Designing a minibinder against a YHS domain-containing protein

A proline flanked by cysteines and lysines marks the binding site on this target, a YHS domain-containing protein from Verrucomicrobiae. The binder is a helical protein of 68 residues. All structures here are predictions, and each verdict on binding is computed from them rather than measured.

Target sequence: MKTLHGCLAACILLASCAQDAEQPTAHAVSRIAPPKPKPAPMPYPLETCLVTDDDLDEMDERVSTVHRGQTFEFCCKPCLAKFKKHPEKYAAIFSSKQ

Starting binder: SKKARALAYMEAYGKKGSYGLMKMYHELRKENPEQKELIEEIEELLMELDDEEDEALMEKIFDTIEKL

Computed backbone of the complex, before any changes:
Amino acid sequence: MKTLHGCLAACILLASCAQDAEQPTAHAVSRIAPPKPKPAPMPYPLETCLVTDDDLDEMDERVSTVHRGQTFEFCCKPCLAKFKKHPEKYAAIFSSKQ
Amino acid sequence: SKKARALAYMEAYGKKGSYGLMKMYHELRKENPEQKELIEEIEELLMELDDEEDEALMEKIFDTIEKL
Repeated sequence: MKTLHGCLAACILLASCAQDAEQPTAHAVSRIAPPKPKPAPMPYPLETCLVTDDDLDEMDERVSTVHRGQTFEFCCKPCLAKFKKHPEKYAAIFSSKQ
Repeated sequence: SKKARALAYMEAYGKKGSYGLMKMYHELRKENPEQKELIEEIEELLMELDDEEDEALMEKIFDTIEKL
């Protein structure tokens, strides 16, 4: 029953490995997973307001928004608001006009 | 006379009459730069206007335009 004394050296080694877990994650993880840049939205390719069909080049001001990665430009805030109320309607119209 | 002008813009846009008001809004803003409060009120009313179905909102828009 004293044959277990040979285990003294082995037991010491087991105690040290279980609790040292936290290595390296502090630096490597931060550098491996860079902050994801937001993809730049596509520029608005049309020359007219999607809502009123007015020529945007004749306007003093434009307002814009981004919808599903696509920039949309409008002649005024009311046009932008109308788009935001029906985004899928105007997105479909936009696709048909390209 | 500004109301009559607004109605003419709406007639030019046919079934898109609210869109005609938006174009007139741009002209009113350029013509009346010192009346920012009224111009902003018109802008807010136009932002609430979805289609031509809200006659009460249309009346408010016309009344505000006539104050310019």

The binder's second and third helices meet around target Pro78, and the following loop lies along target Lys82, Lys85 and His86. Each trial edits the parent sequence, meaning the best design so far.

Trial 1 combines L46A and D51Q. Binder Leu46, in the third helix, rests on target Pro78, and loop residue Asp51 forms a salt bridge with target Lys82. Compared with the parent sequence, the pair is predicted to reduce affinity. No reliable pose emerges, and either the smaller side chain or the lost charge could be responsible.

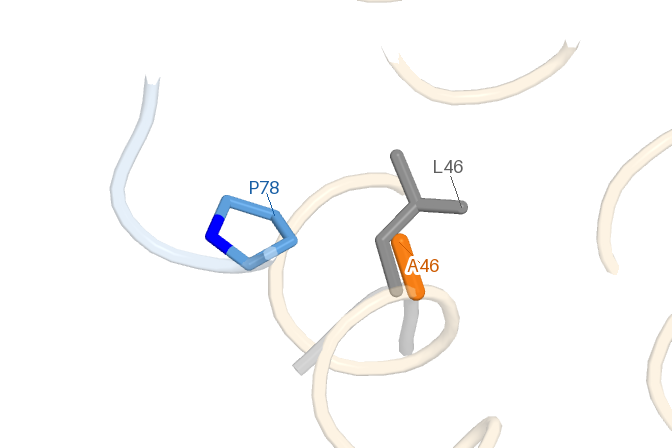
L46A beside target Pro78, with the old side chain gray, the new one orange and the target blue. These views use one predicted model apiece and draw its polar contacts as dashes; a bond that most other predictions lack is treated as absent in the text.

Trial 2 makes R29K and K60R. Binder Arg29, in the second helix, pairs with target Glu61, while Lys60, in the fourth, has no lasting contact. Once these edits are introduced, the modelled interaction stays about the same. Lysine keeps the salt bridge and Arg60 finds no partner. The parent sequence stands.

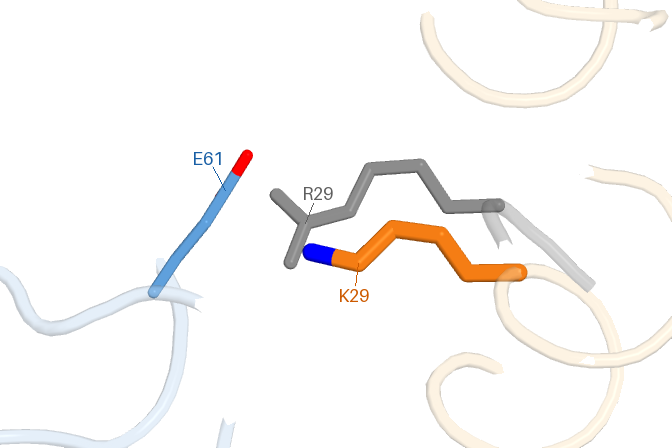
R29K beside target Glu61.

Trial 3 pairs R29K with K30R, whose original lysine grazes target Glu58 and Asp60. Should both be made, recognition is expected to remain much as before. Lys29 again pairs with Glu61 and Arg30 only brushes Asp60, so either positive side chain seems to serve. Neither edit is kept.

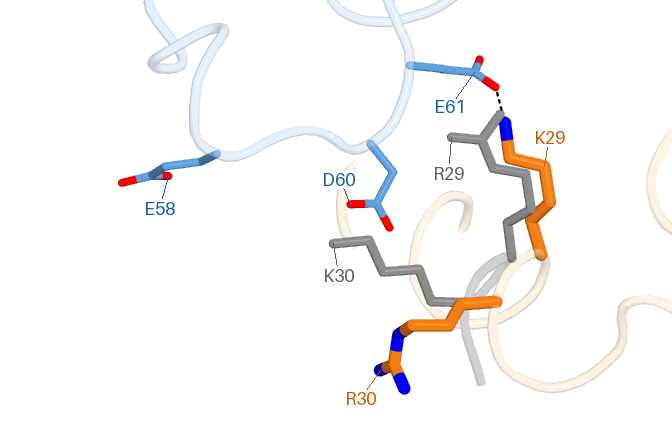
R29K and K30R with target Glu58, Asp60 and Glu61.

Trial 4 makes L46I and L49I, replacing the leucine on target Pro78 and a loop leucine that skims target Lys82 and Lys85. The computed binding is worse than that of the parent sequence. The variant has no dependable pose. Isoleucine branches closer to the backbone, which may disturb packing at either position.

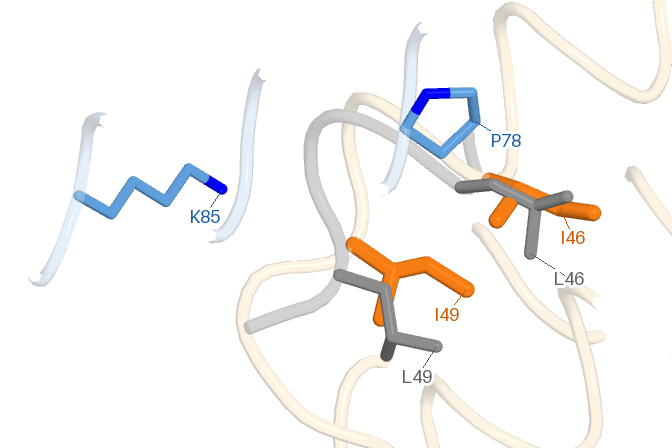
L49I and L46I with target Pro78 and Lys85.

Trial 5 makes S18E and M22I in the second helix. Binder Ser18 hardly reaches target Lys82, while Met22 lies against target Thr52, Pro78, Cys79 and Lys82. Relative to the parent sequence, the pair strengthens the predicted association. Glu18 packs against Lys82 and forms a salt bridge with it, and Ile22 covers Pro78 and Cys79. The new charge pair is a plausible cause, though the edits are not separated. Both are carried forward.

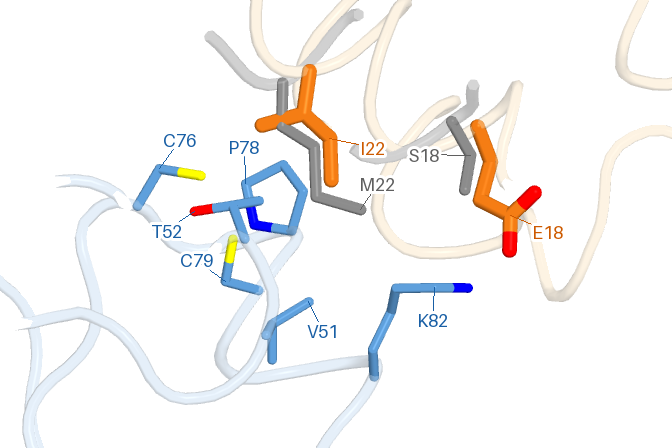
M22I and S18E with target Thr52, Pro78, Cys79 and Lys82.

Trial 6 combines Y19W with L46A, the edit facing target Pro78. Binder Tyr19, in the second helix, touches target Val51 and Lys82 and hydrogen-bonds to Tyr90. The edits are predicted to lower affinity. Trp19 retains only Val51, Ala46 still touches Pro78, and binder Glu48 loses a backbone hydrogen bond to target Lys85. Tryptophan may fit poorly, or alanine may cover too little.

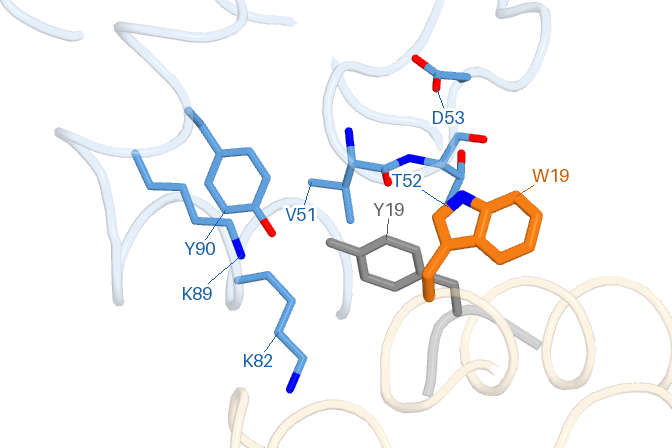
Y19W with target Val51, Lys82 and Tyr90.

Trial 7 pairs Y19W with E43K. Binder Glu43, in the third helix, lies against target Lys77 and Pro78, near the like charge of Glu61. With these edits, the modelled interaction weakens. Trp19 touches only Thr52, and Lys43 trades one repulsion for another, now with Lys77. Binder Tyr25 gains a hydrogen bond to Glu61, apparently too little to compensate.

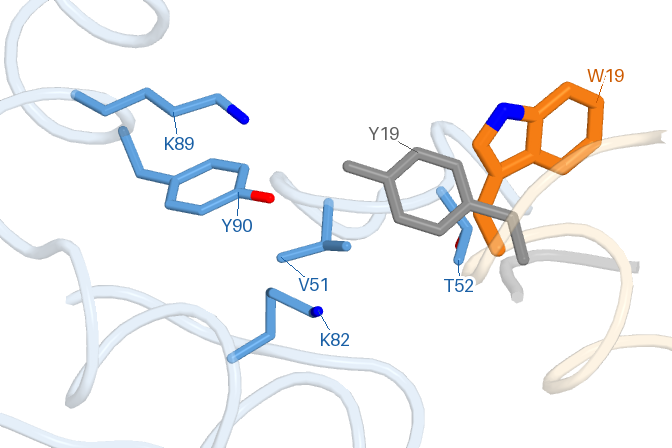
Y19W with target Thr52, Lys82 and Tyr90.

Trial 8 makes K2N, at a first-helix position with no stable target contact, and Y19I, replacing the tyrosine that reaches target Val51, Lys82 and Tyr90. Recognition is expected to improve. Asn2 stays off the interface, while Ile19 packs against Val51 and Thr52. The hydrogen bond to Tyr90 thus appears dispensable, and a compact hydrophobic side chain may suit this spot better than a ring. Both edits join the parent sequence.

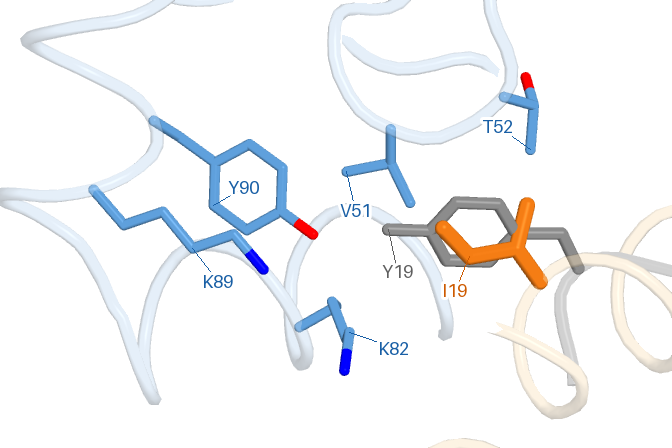
Y19I with target Val51, Thr52 and Tyr90.

Trial 9 makes I19Y and H26K. Binder Ile19 sits on target Val51 and Thr52, and His26, in the same helix, on target Met59, Cys75 and Cys76. The computed binding is far worse, with no trustworthy pose. Tyrosine allowed a pose earlier, so suspicion falls on burying a flexible, charged lysine against these sulfur-bearing residues.

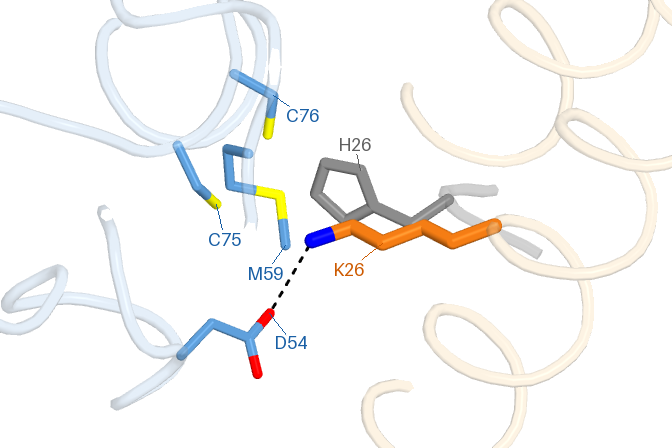
H26K with target Met59, Cys75 and Cys76.

Trial 10 makes K16M and E43M. Binder Lys16, in the loop before the second helix, has no regular partner, and Glu43 lies against target Lys77 and Pro78. The pair greatly weakens the predicted association. No convincing pose remains to explain why, although methionine removes a charge that could complement Lys77.

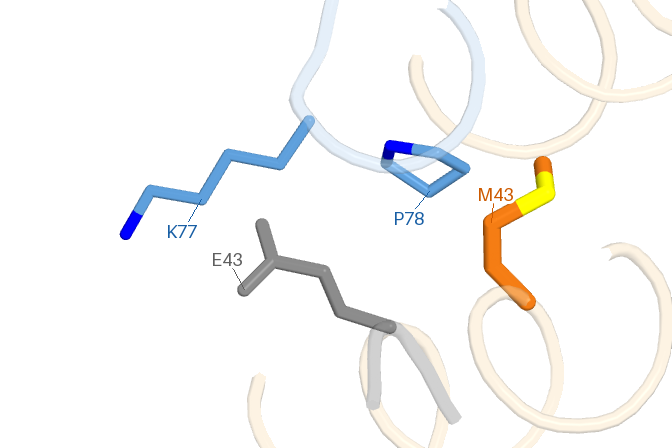
E43M, laid onto the earlier design's pose, with target Lys77 and Pro78.

Trial 11 makes I22N and D50E. Binder Ile22 covers target Pro78 and Cys79. Loop residue Asp50 has a backbone hydrogen bond with target Lys82, rests on Lys85 and hydrogen-bonds to His86. The edits are predicted to reduce affinity sharply. Asn22 loses Pro78, and Glu50 keeps only the bond with Lys82. A polar amide probably suits the proline poorly, and the longer acid may overshoot His86.

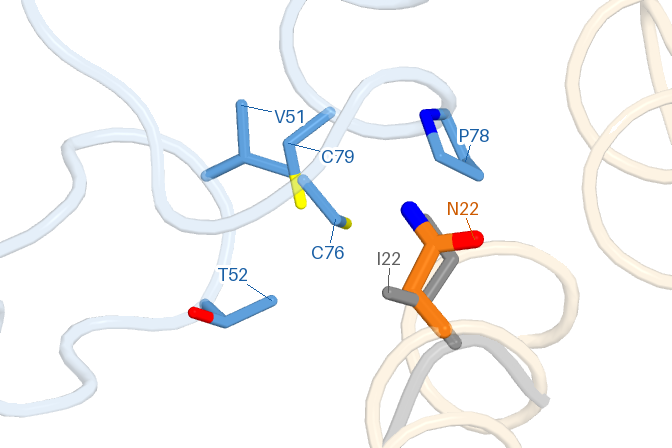
I22N with target Pro78 and Cys79.

Trial 12 makes K16E, at the unpartnered loop lysine, and Y25W, where a second-helix tyrosine grazes target Cys76. Once they are introduced, the modelled interaction strengthens. Glu16 forms a salt bridge with target Lys89, while Trp25 still only brushes Cys76. Binder Arg29 loses its bridge to target Glu61, and Glu43 is no longer close to that acid. The charge reversal beside a lysine-rich surface is the likelier contributor. Both edits are kept.

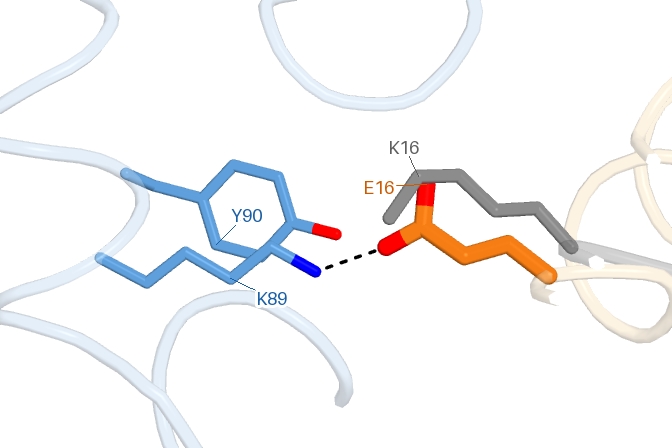
K16E with target Lys89 and Tyr90.

Trial 13 makes R29K and D51S, at binder positions that now lack any consistent target contact. Should both be made, recognition is expected to improve. Lys29 only grazes target Glu61 and Ser51 has no partner, but binder Asp50 gains a salt bridge with target Lys82 and packs against His86. Since R29K was about neutral earlier, removing the neighboring acid may help Asp50 settle. Both edits are carried forward.

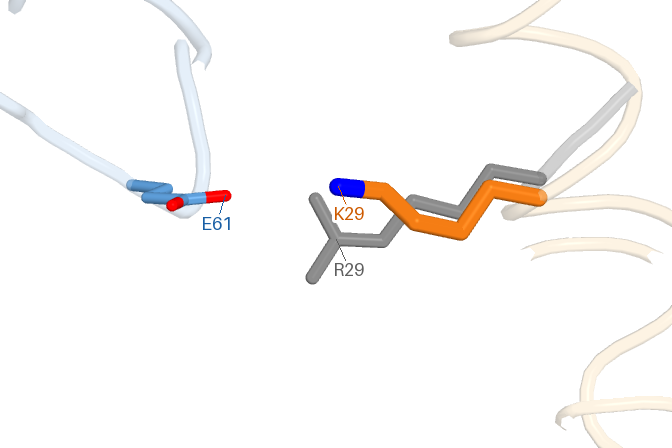
R29K beside target Glu61.

Trial 14 makes L49M and D50G. Binder Leu49 has a backbone hydrogen bond with target Lys85, and Asp50 engages target Lys82, Lys85 and His86. The computed binding is much worse than that of the parent sequence. Met49 preserves its bond, but Gly50 merely skims Lys85. Farther away, binder Glu16 and Lys23 lose salt bridges to target Lys89 and Asp54, and Glu18 stops packing against Lys82. This spread suggests that Asp50 helps position the whole binder.

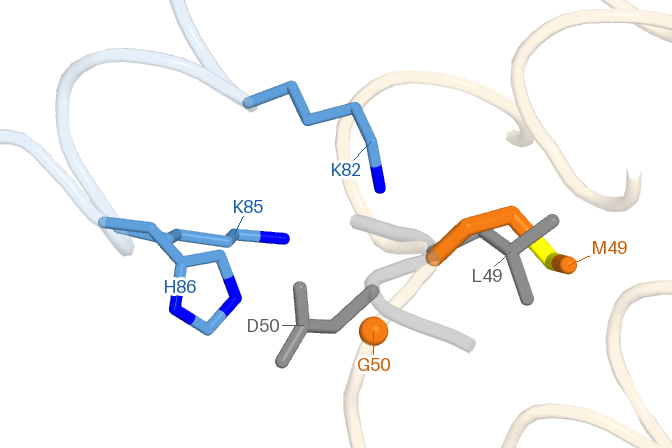
D50G and L49M with target Lys82, Lys85 and His86.

Trial 15 makes E16N and E18S. Binder Glu16 now pairs with target Lys82 and Lys89, and Glu18 with Lys82. The edits greatly weaken the predicted association, leaving no credible pose. Removing both acids probably leaves these lysines with too little opposing charge.

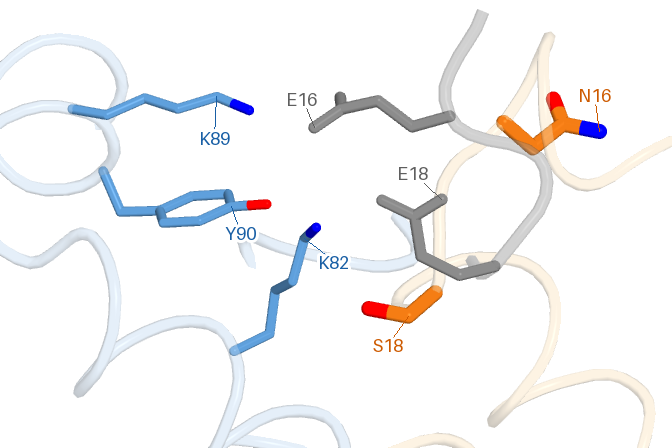
E16N and E18S, laid onto the earlier design's pose, with target Lys82, Lys89 and Tyr90.

Trial 16 combines E18S, replacing that partner of target Lys82, with L68V at the binder's uninvolved C-terminus. The pair is predicted to leave affinity about the same. Ser18 hydrogen-bonds to Lys82, Val68 makes no steady contact, and binder Trp25 settles against target Cys76. Binder Ile22 loses a contact with target Thr52, and Asp50 its salt bridge. Glu18 therefore seems replaceable while Glu16 remains. The parent sequence stands.

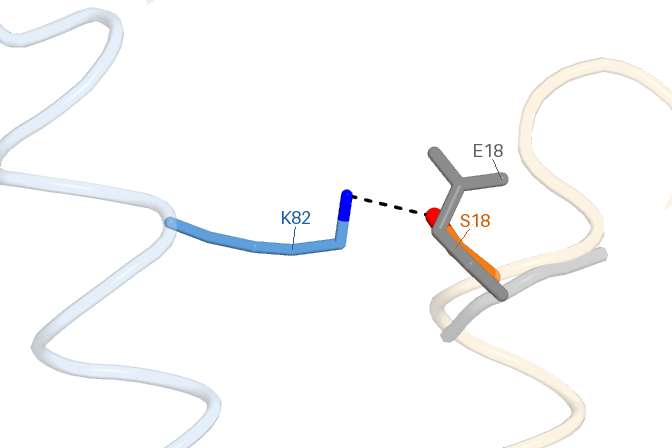
E18S beside target Lys82.

Trial 17 makes E43Q and L46I. Binder Glu43 lies against target Lys77 and Pro78, again near Glu61, and Leu46 rests on Pro78. With these edits, the modelled interaction weakens greatly and no reliable pose is found. Lost charge and altered branching are both possible causes.

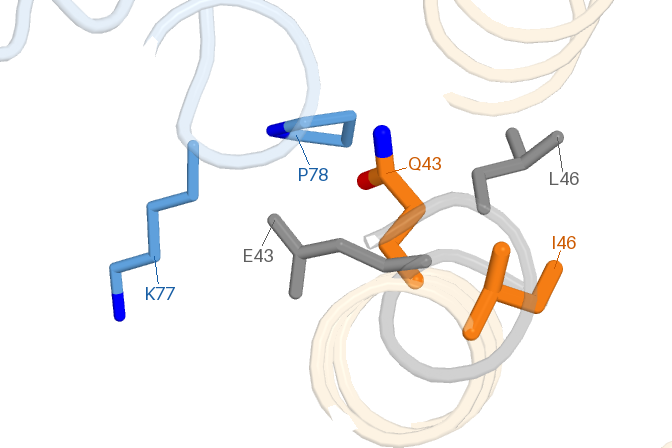
E43Q and L46I with target Lys77 and Pro78.

The best design comes from trial 13 and carries K2N, K16E, S18E, Y19I, M22I, Y25W, R29K and D51S. It is predicted, with a confidently modelled interface, to bind far better than the starting binder.

Final binder: SNKARALAYMEAYGKEGEIGLIKMWHELKKENPEQKELIEEIEELLMELDSEEDEALMEKIFDTIEKL

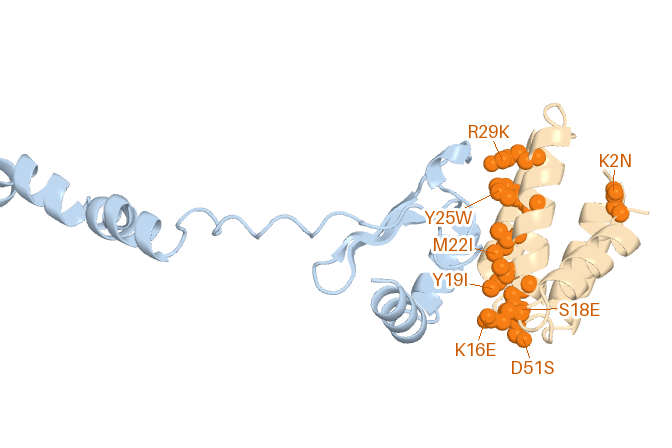
The final complex, with the target pale blue, the binder pale orange and side chains that differ from the start as orange spheres.

The predictions favor a hydrophobic center on the binder: Ile22, Leu46 and Met47 around target Pro78, Ile19 on target Val51 and Thr52, and His26 over target Met59, Cys75 and Cys76. Around it they favor complementary charges, with Glu16 facing target Lys82 and Lys89, Asp50 reaching Lys82, Lys85 and His86, Glu43 beside Lys77, and Lys23 paired with target Asp54. Binder residues 47 to 49 add backbone hydrogen bonds to Lys85. Position 18 accepts glutamate or, with Glu16 present, serine, and position 29 accepts either arginine or lysine.

The changes to avoid on the binder are tryptophan at 19, asparagine at 22, lysine at 26, removal of both acids at 16 and 18, and replacement of Glu43, Leu46 or Asp50. Each came with a second edit, so these cautions are inferences from predicted losses in binding.